# Edits to a minibinder against acylphosphatase

The target was acylphosphatase from Gammaproteobacteria.

Target sequence: MDEKLNSSNKPIIVRRFIVSGKVQGVFFRTSTREQALSRNLSGYAKNLHSGQVEVLAQGDPELIEELFQWLHLGPKLARVDSVIEVGAGCELELEGFKIF

Starting binder: NKENEKQAKEAERLLKELFEKYGFELEEKEFKYGENLEPFFLYKNPTLDVSINMRFRPEYTKEEREKIVENVLKTLKEILEEHERKEAAAQ

This is the structural model for those sequences.
């Protein structure tokens, strides 16, 4: 069977999340980076002055969804109360996954 | 503790009524992760391109649940204000 398009043509998207709860000072950003890099996702995890963590992830839609599911649990010391997704709208040219 | 669980369900009902007034639709999605899965309640507003996932843990007090709701509403207000600014700038 001739395949003109194969699964390697998956789209690259960007999603942005605001994570609330006990999420600062509990290794949340470092753990998020590990989870993102294991899935070849780029982006960042950033502490906000509100006590929330902003996570932006770029890459394969299915792998971003896996990261999103993990964000609802976080590392052992974290306690996640909410995850709010806000439309990101555009691709960013980010190398790796950074912590701010 | 049964009183905390009862108060949590009441808070969830009131939150649903509030979010629906802002045009959010409840999808009652469960997120399963690890061995001790607890449901999150997913609300979506496609016009604003926003989704909200939140939960009330059974051990939380009334004050803790109210703070979670307050934080979500504050974040939603900031998102709505940003959306209004973007709409105004686009004209």
């Amino acid at each position: 069977m001739d395949e003109k398009l194969n699964s390697s043509n998956k789209p690259i998207i960007v999603r942005r999340f605001i994570v609330s709860g006990k999420v600062q000072g509990v290794f949340f950003r470092t753990s998020t980076r590990e989870q993102a890099l294991s899935r070849n996702l780029s982006g960042y995890a950033k502490n906000l002055h509100s006590g929330q963590v902003e996570v932006l992830a770029q890459g394969d839609p299915e792998l971003i969804e896996e990261l999103f599911q993990w964000l609802h649990l976080g590392p052992k010391l974290a306690r996640v109360d909410s995850v709010i997704e806000v439309g990101a709208g555009c691709e960013l040219e980010l190398e790796g996954f950074k912590i701010f | 503790n049964k009183e905390n669980e009862k108060q949590a369900k009441e808070a969830e009902r009131l939150l649903k009524e509030l979010f629906e007034k802002y045009g959010f639709e409840l999808e009652e999605k469960e997120f399963k992760y690890g061995e001790n899965l607890e449901p999150f309640f997913l609300y979506k507003n496609p016009t604003l391109d926003v989704s909200i996932n939140m939960r009330f843990r059974p051990e939380y007090t009334k004050e803790e649940r109210e703070k979670i709701v307050e934080n979500v509403l504050k974040t939603l207000k900031e998102i709505l204000e940003e959306h209004e600014r973007k709409e105004a700038a686009a004209q």

Every structure, and every gain, loss or tie reported here, is a computational estimate rather than a measurement.

## 1. F31Y

F31, on the binder's first strand, lay against target F68, Q69 and H72. Relative to the parent sequence, F31Y made a poorer predicted binder. The tyrosine kept only Q69, suggesting that the added hydroxyl fitted badly beside the target's rings.

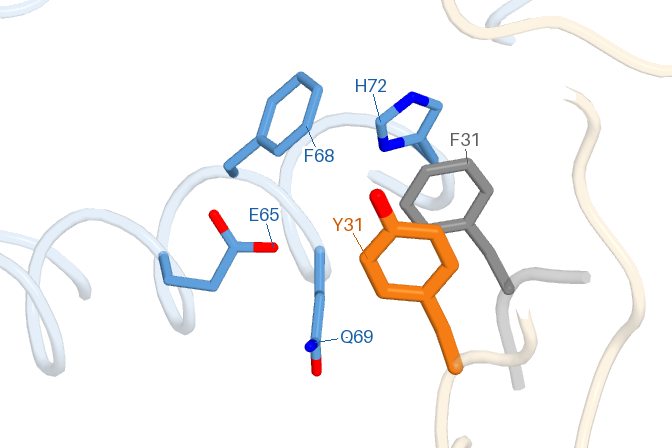
F31Y beside target E65, F68, Q69 and H72, with the old side chain gray, the new one orange and target residues blue. Only one of the repeated predictions is pictured each time, with dashes for its possible hydrogen bonds; the text follows the consensus of the predictions, so the two can differ.

## 2. F31M and M54W

This mutant replaced F31 along with M54, a third-strand residue touching target S82. Under these edits, predicted affinity went down sharply. Both replacements kept their predecessors' partners, so the contacts did not explain the drop.

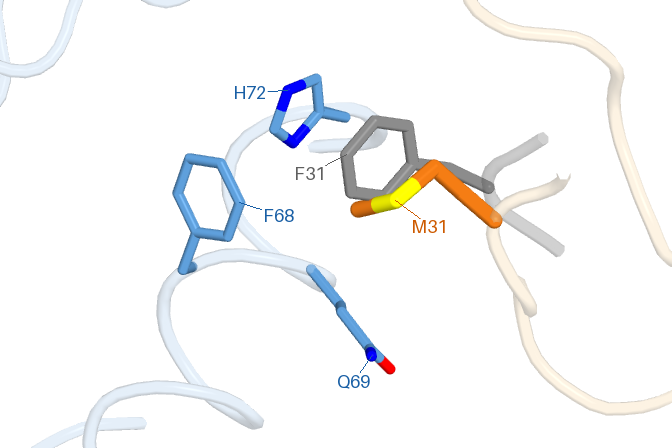
F31M with target F68, Q69 and H72.

## 3. N53W

Binder N53, on the third strand, touched target H72 and formed a backbone hydrogen bond with V83. The N53W mutant's predicted affinity increased, and it became the parent sequence. Tryptophan kept both interactions and reached target F68 and E85, while binder F31 lost F68. The broad ring probably covered this surface better than a small amide.

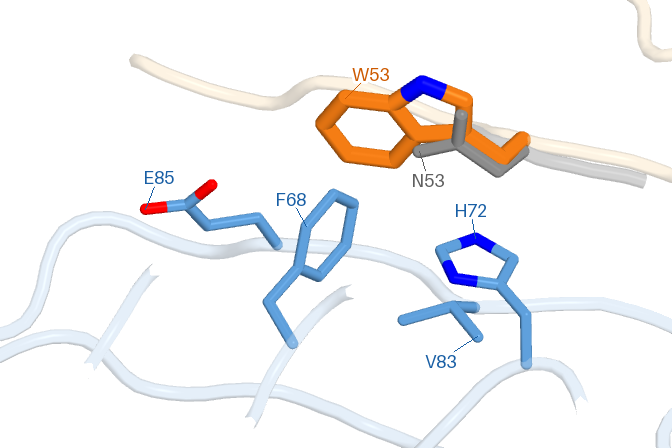
N53W with target F68, H72, V83 and E85.

## 4. R55V and R57Q

Binder R55 hydrogen-bonded to the target backbone at H72 and D81. R57, in the following loop, bonded to the backbone of target V80 and rested against R79 despite their like charges. The mutant was flagged as probably much looser than the parent sequence. Only the backbone pairing with D81 survived. Losing both arginines' reach may have outweighed any relief from charge repulsion.

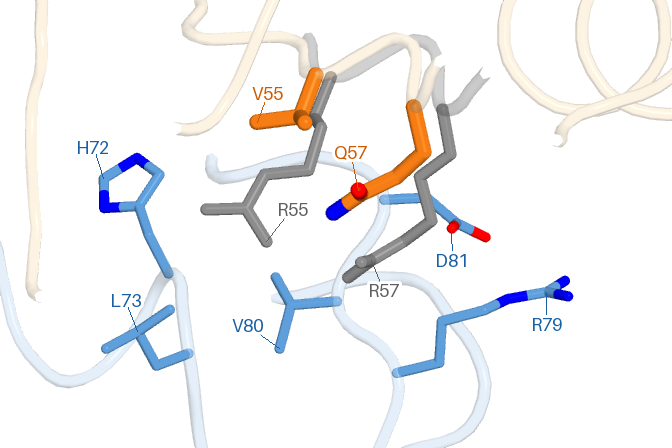
R55V and R57Q with target H72, L73, R79, V80 and D81.

## 5. W53D

Binder W53 spanned target F68, H72 and E85. Predicted binding under W53D was impaired. Aspartate hydrogen-bonded to H72 and kept the backbone pairing with V83, but lost F68 and E85. A polar bond apparently could not replace the ring's coverage.

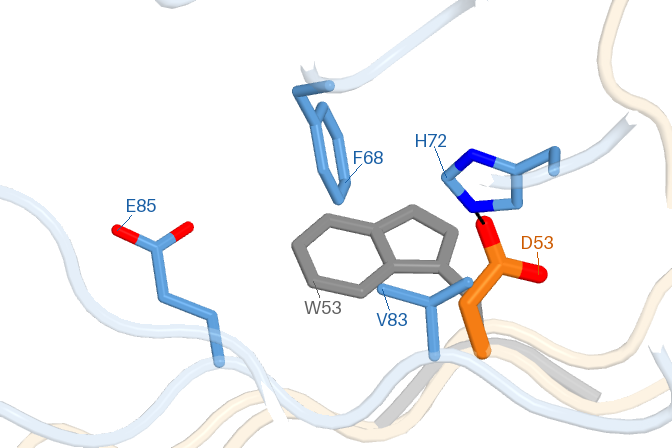
W53D with target F68, H72, V83 and E85.

## 6. Y33F and Y60D

First-strand Y33 touched target Q69 and L73 and bonded to the backbone of Q69 and W70. Binder loop residue Y60 lay against target R79 and D81, hydrogen-bonding to the latter. With both edited, predicted affinity held steady, and the parent sequence stayed. F33 shifted to target H72 and D60 formed a salt bridge with R79, perhaps offsetting the lost bonds.

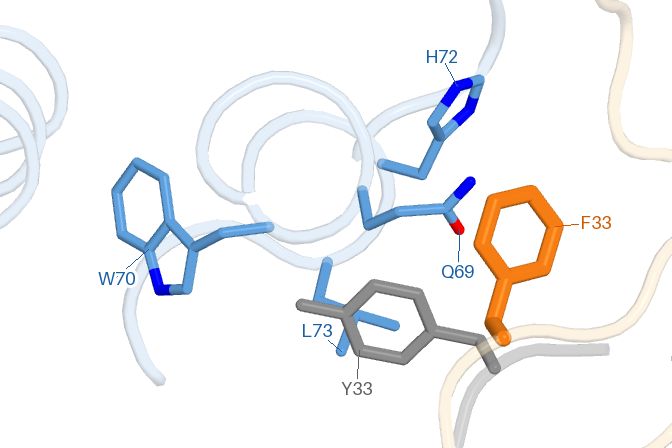
Y33F with target Q69, W70, H72 and L73.

## 7. I52K

Binder I52, on the third strand, sat against target I84. Relative to the parent sequence, I52K made a far poorer predicted binder. The mutant could not be placed reliably on the target, leaving its contacts unknown. A charged side chain plausibly clashed with this hydrophobic setting.

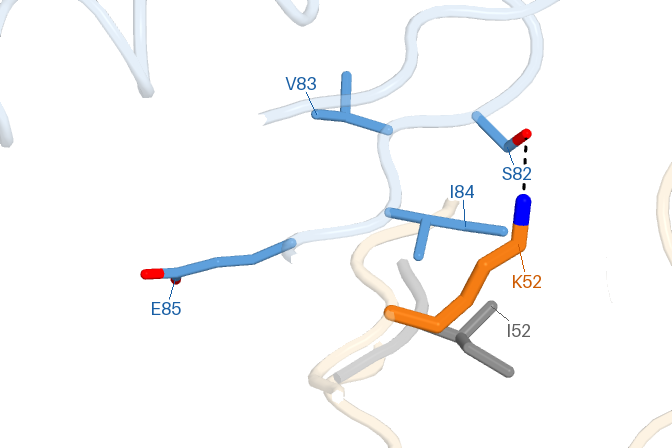
I52K with target S82, V83, I84 and E85.

## 8. T75F

T75, on the binder's second helix, hydrogen-bonded to target Q52 and touched I84. Under T75F, predicted affinity went down. Phenylalanine reached target I18, I84 and V86, but the Q52 bond disappeared and binder I79 lost V86. The ring may have crowded out a neighbor while sacrificing a useful polar contact.

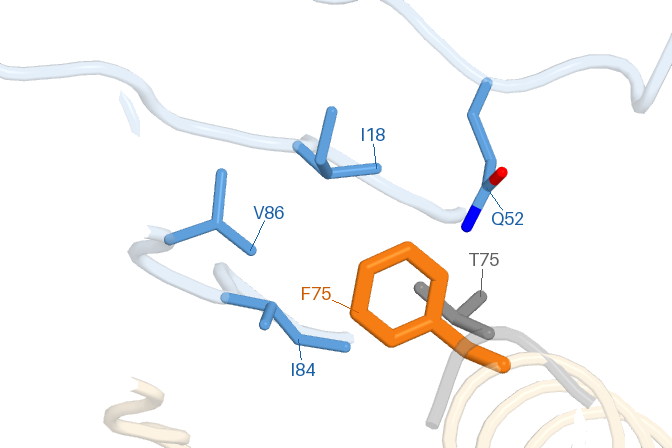
T75F with target I18, Q52, I84 and V86.

## 9. I68P and I79A

On the same binder helix, I68 touched target D81 and I79 touched V86. The double mutant's predicted affinity decreased. Proline still met D81, whereas alanine had no lasting contact. Helix distortion, lost hydrophobic packing or both could have been responsible.

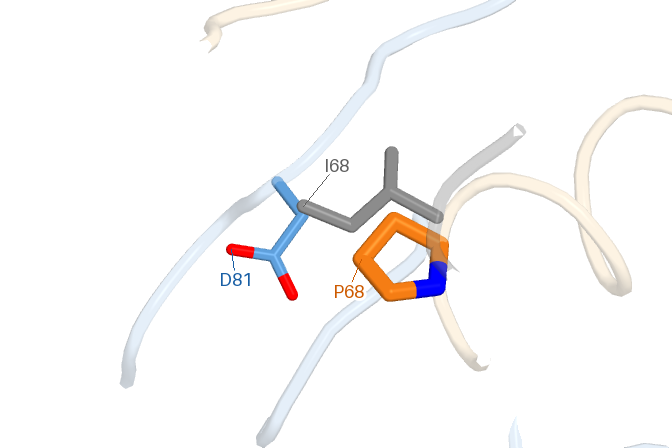
I68P with target D81.

## 10. W53M

This edit put a flexible chain in place of the binder ring covering target F68, H72 and E85. W53M was flagged as probably much looser than the parent sequence. Methionine retained F68 and H72 but lost E85, and binder R55 lost its backbone bond to target D81. Hydrophobicity alone seemed insufficient here; the flat ring may also have steadied the strand pairing.

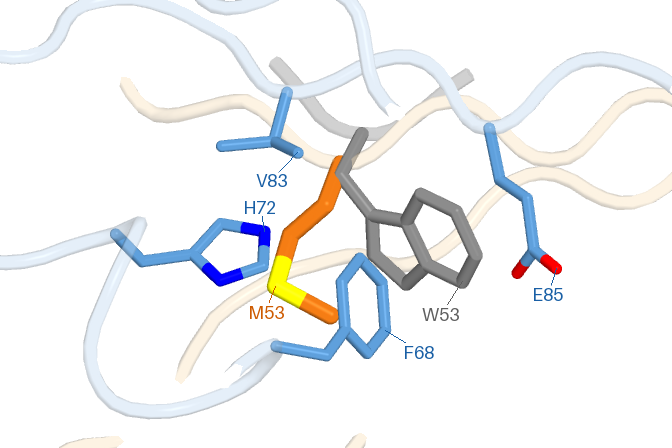
W53M with target F68, H72, V83 and E85.

## 11. M54G

Binder M54 only grazed target D81 and S82. Predicted binding under M54G was severely impaired. Glycine grazed the same residues, so direct contacts offered little explanation. Its flexibility and lack of a side chain may have destabilized the binder's pairing strand.

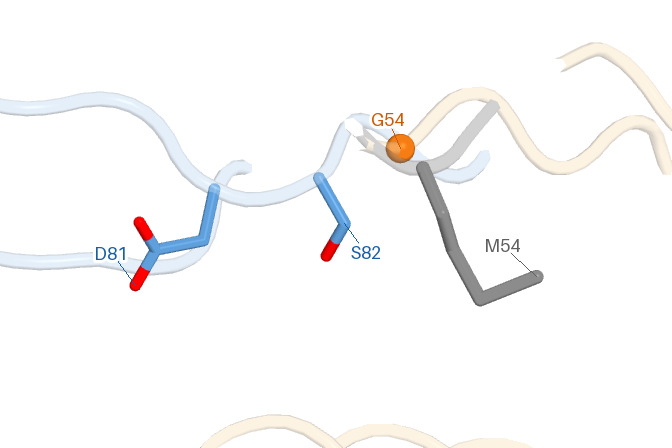
M54G with target D81 and S82.

## 12. Y33F and D49N

The edit at Y33, which contacted target Q69, W70 and L73, was now joined by one at third-strand D49, which touched target G87 and paired with its backbone. Predicted affinity held steady, and neither edit was kept. F33 lay against target H72 and L73, while N49 preserved the G87 contacts. Neither the hydroxyl nor the charge appeared essential.

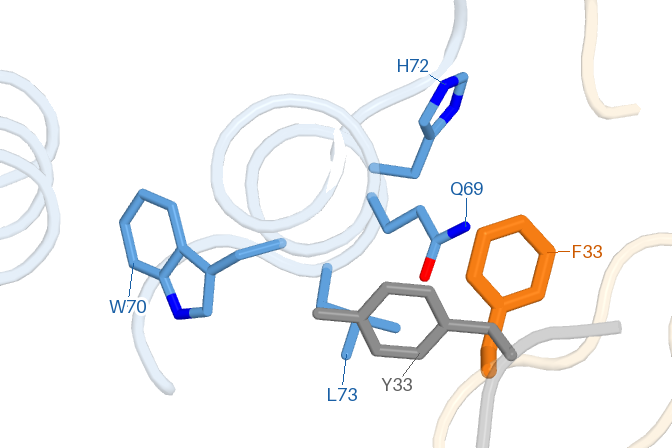
Y33F with target Q69, W70, H72 and L73.

## 13. Y33P and I52T

This mutant again replaced binder Y33, beside target Q69 and L73, together with I52, beside I84. Relative to the parent sequence, it was a far poorer predicted binder. P33 touched target H72 and L73, and T52 still met I84. Proline could have disrupted the first strand, or threonine could have been too polar; the effects were not separated.

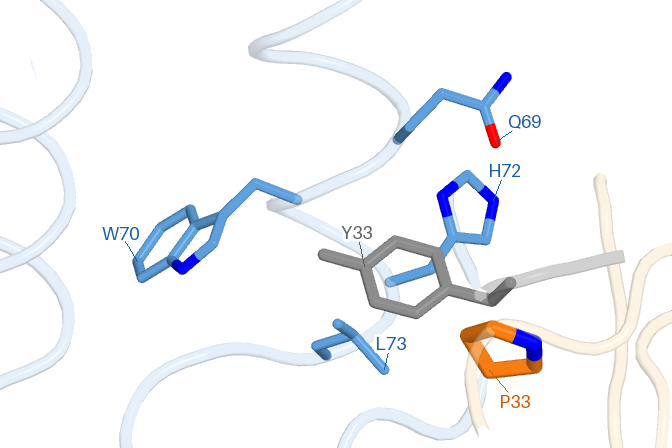
Y33P with target Q69, W70, H72 and L73.

## 14. D49E and I52V

Binder D49 touched and paired with target G87, and I52 rested on I84. Under D49E and I52V, predicted affinity went up substantially, making this the parent sequence. E49 kept only the backbone bond, and V52 stayed on I84. Binder W53 exchanged target F68 for S82 and V83, and R55 gained a bond to the V80 backbone. The strands may have settled closer together, though neither edit was tested alone.

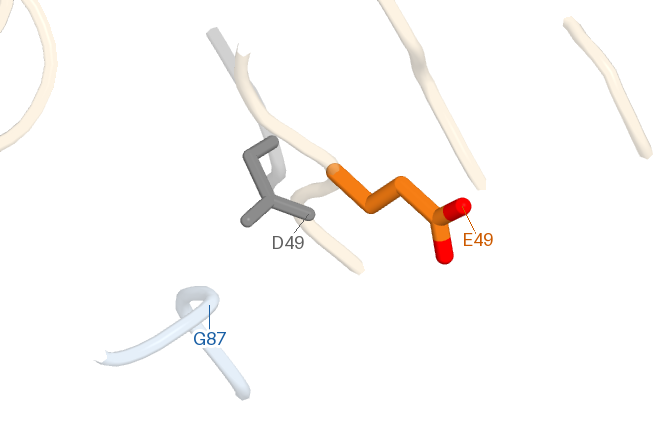
D49E with target G87.

## 15. R55N

Binder R55 now bonded to the target backbone at H72, V80 and D81. The R55N mutant's predicted affinity was maintained, and the parent sequence stood. Asparagine kept the D81 pairing and nestled against that residue, while binder R57 took over bonding to V80. That substitution, unavailable when both arginines were replaced, may explain the tolerance.

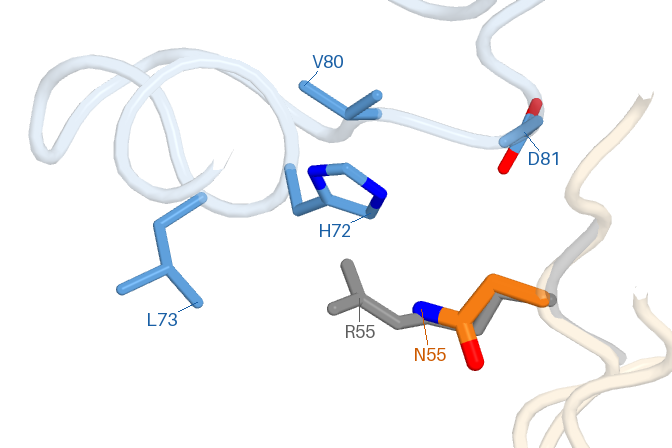
R55N with target H72, L73, V80 and D81.

## 16. E49S

Binder E49 met target G87 only through a backbone hydrogen bond. E49S was flagged as probably indistinguishable from the parent sequence and was not carried forward. Serine made the same bond. The glutamate side chain thus seemed dispensable, hinting, without proving, that I52V drove the earlier gain.

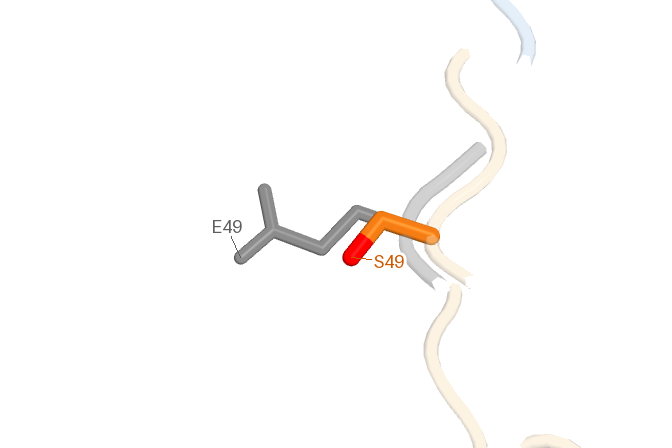
E49S, with no target residue near enough to be drawn.

## What the predictions favor

The best design came from mutant 14 and carried D49E, I52V and N53W. It was predicted to bind far better than the starting binder, with a confidently modelled interface.

Final binder: NKENEKQAKEAERLLKELFEKYGFELEEKEFKYGENLEPFFLYKNPTLEVSVWMRFRPEYTKEEREKIVENVLKTLKEILEEHERKEAAAQ

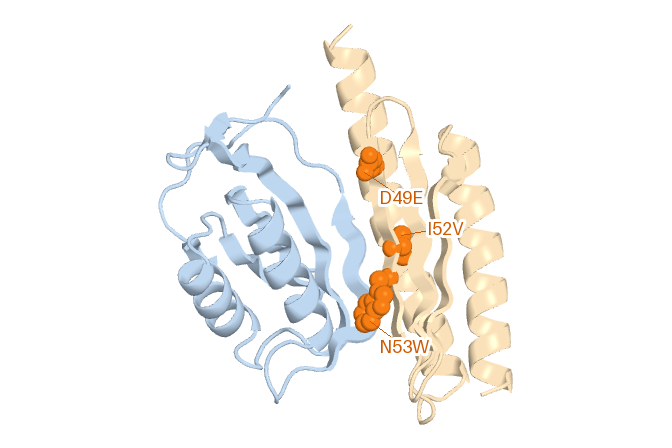
The final complex, with the target pale blue, the binder pale orange and side chains changed from the start as orange spheres.

The predictions favored a binder strand running along the target's, with backbone bonds from binder positions 49, 51, 53 and 55 to target G87, E85, V83 and D81. On that strand, they preferred tryptophan at 53 against target H72 and a compact hydrophobe at 52 against I84, valine in the best design. Position 49 accepted several polar side chains, and 55 accepted asparagine with R57 present.

Around the strand, the best design kept binder R57 and Y60 beside target R79, I68 against D81, T75 bonded to Q52, L76 against I84, and L48 and I79 against V86.

The predictions disfavored lysine at binder position 52, aspartate or methionine at 53, glycine at 54, tyrosine at 31 and phenylalanine at 75. Replacing both R55 and R57 also fared badly, as did F31M with M54W and both mutants that introduced proline, although those paired edits left the individual causes unresolved.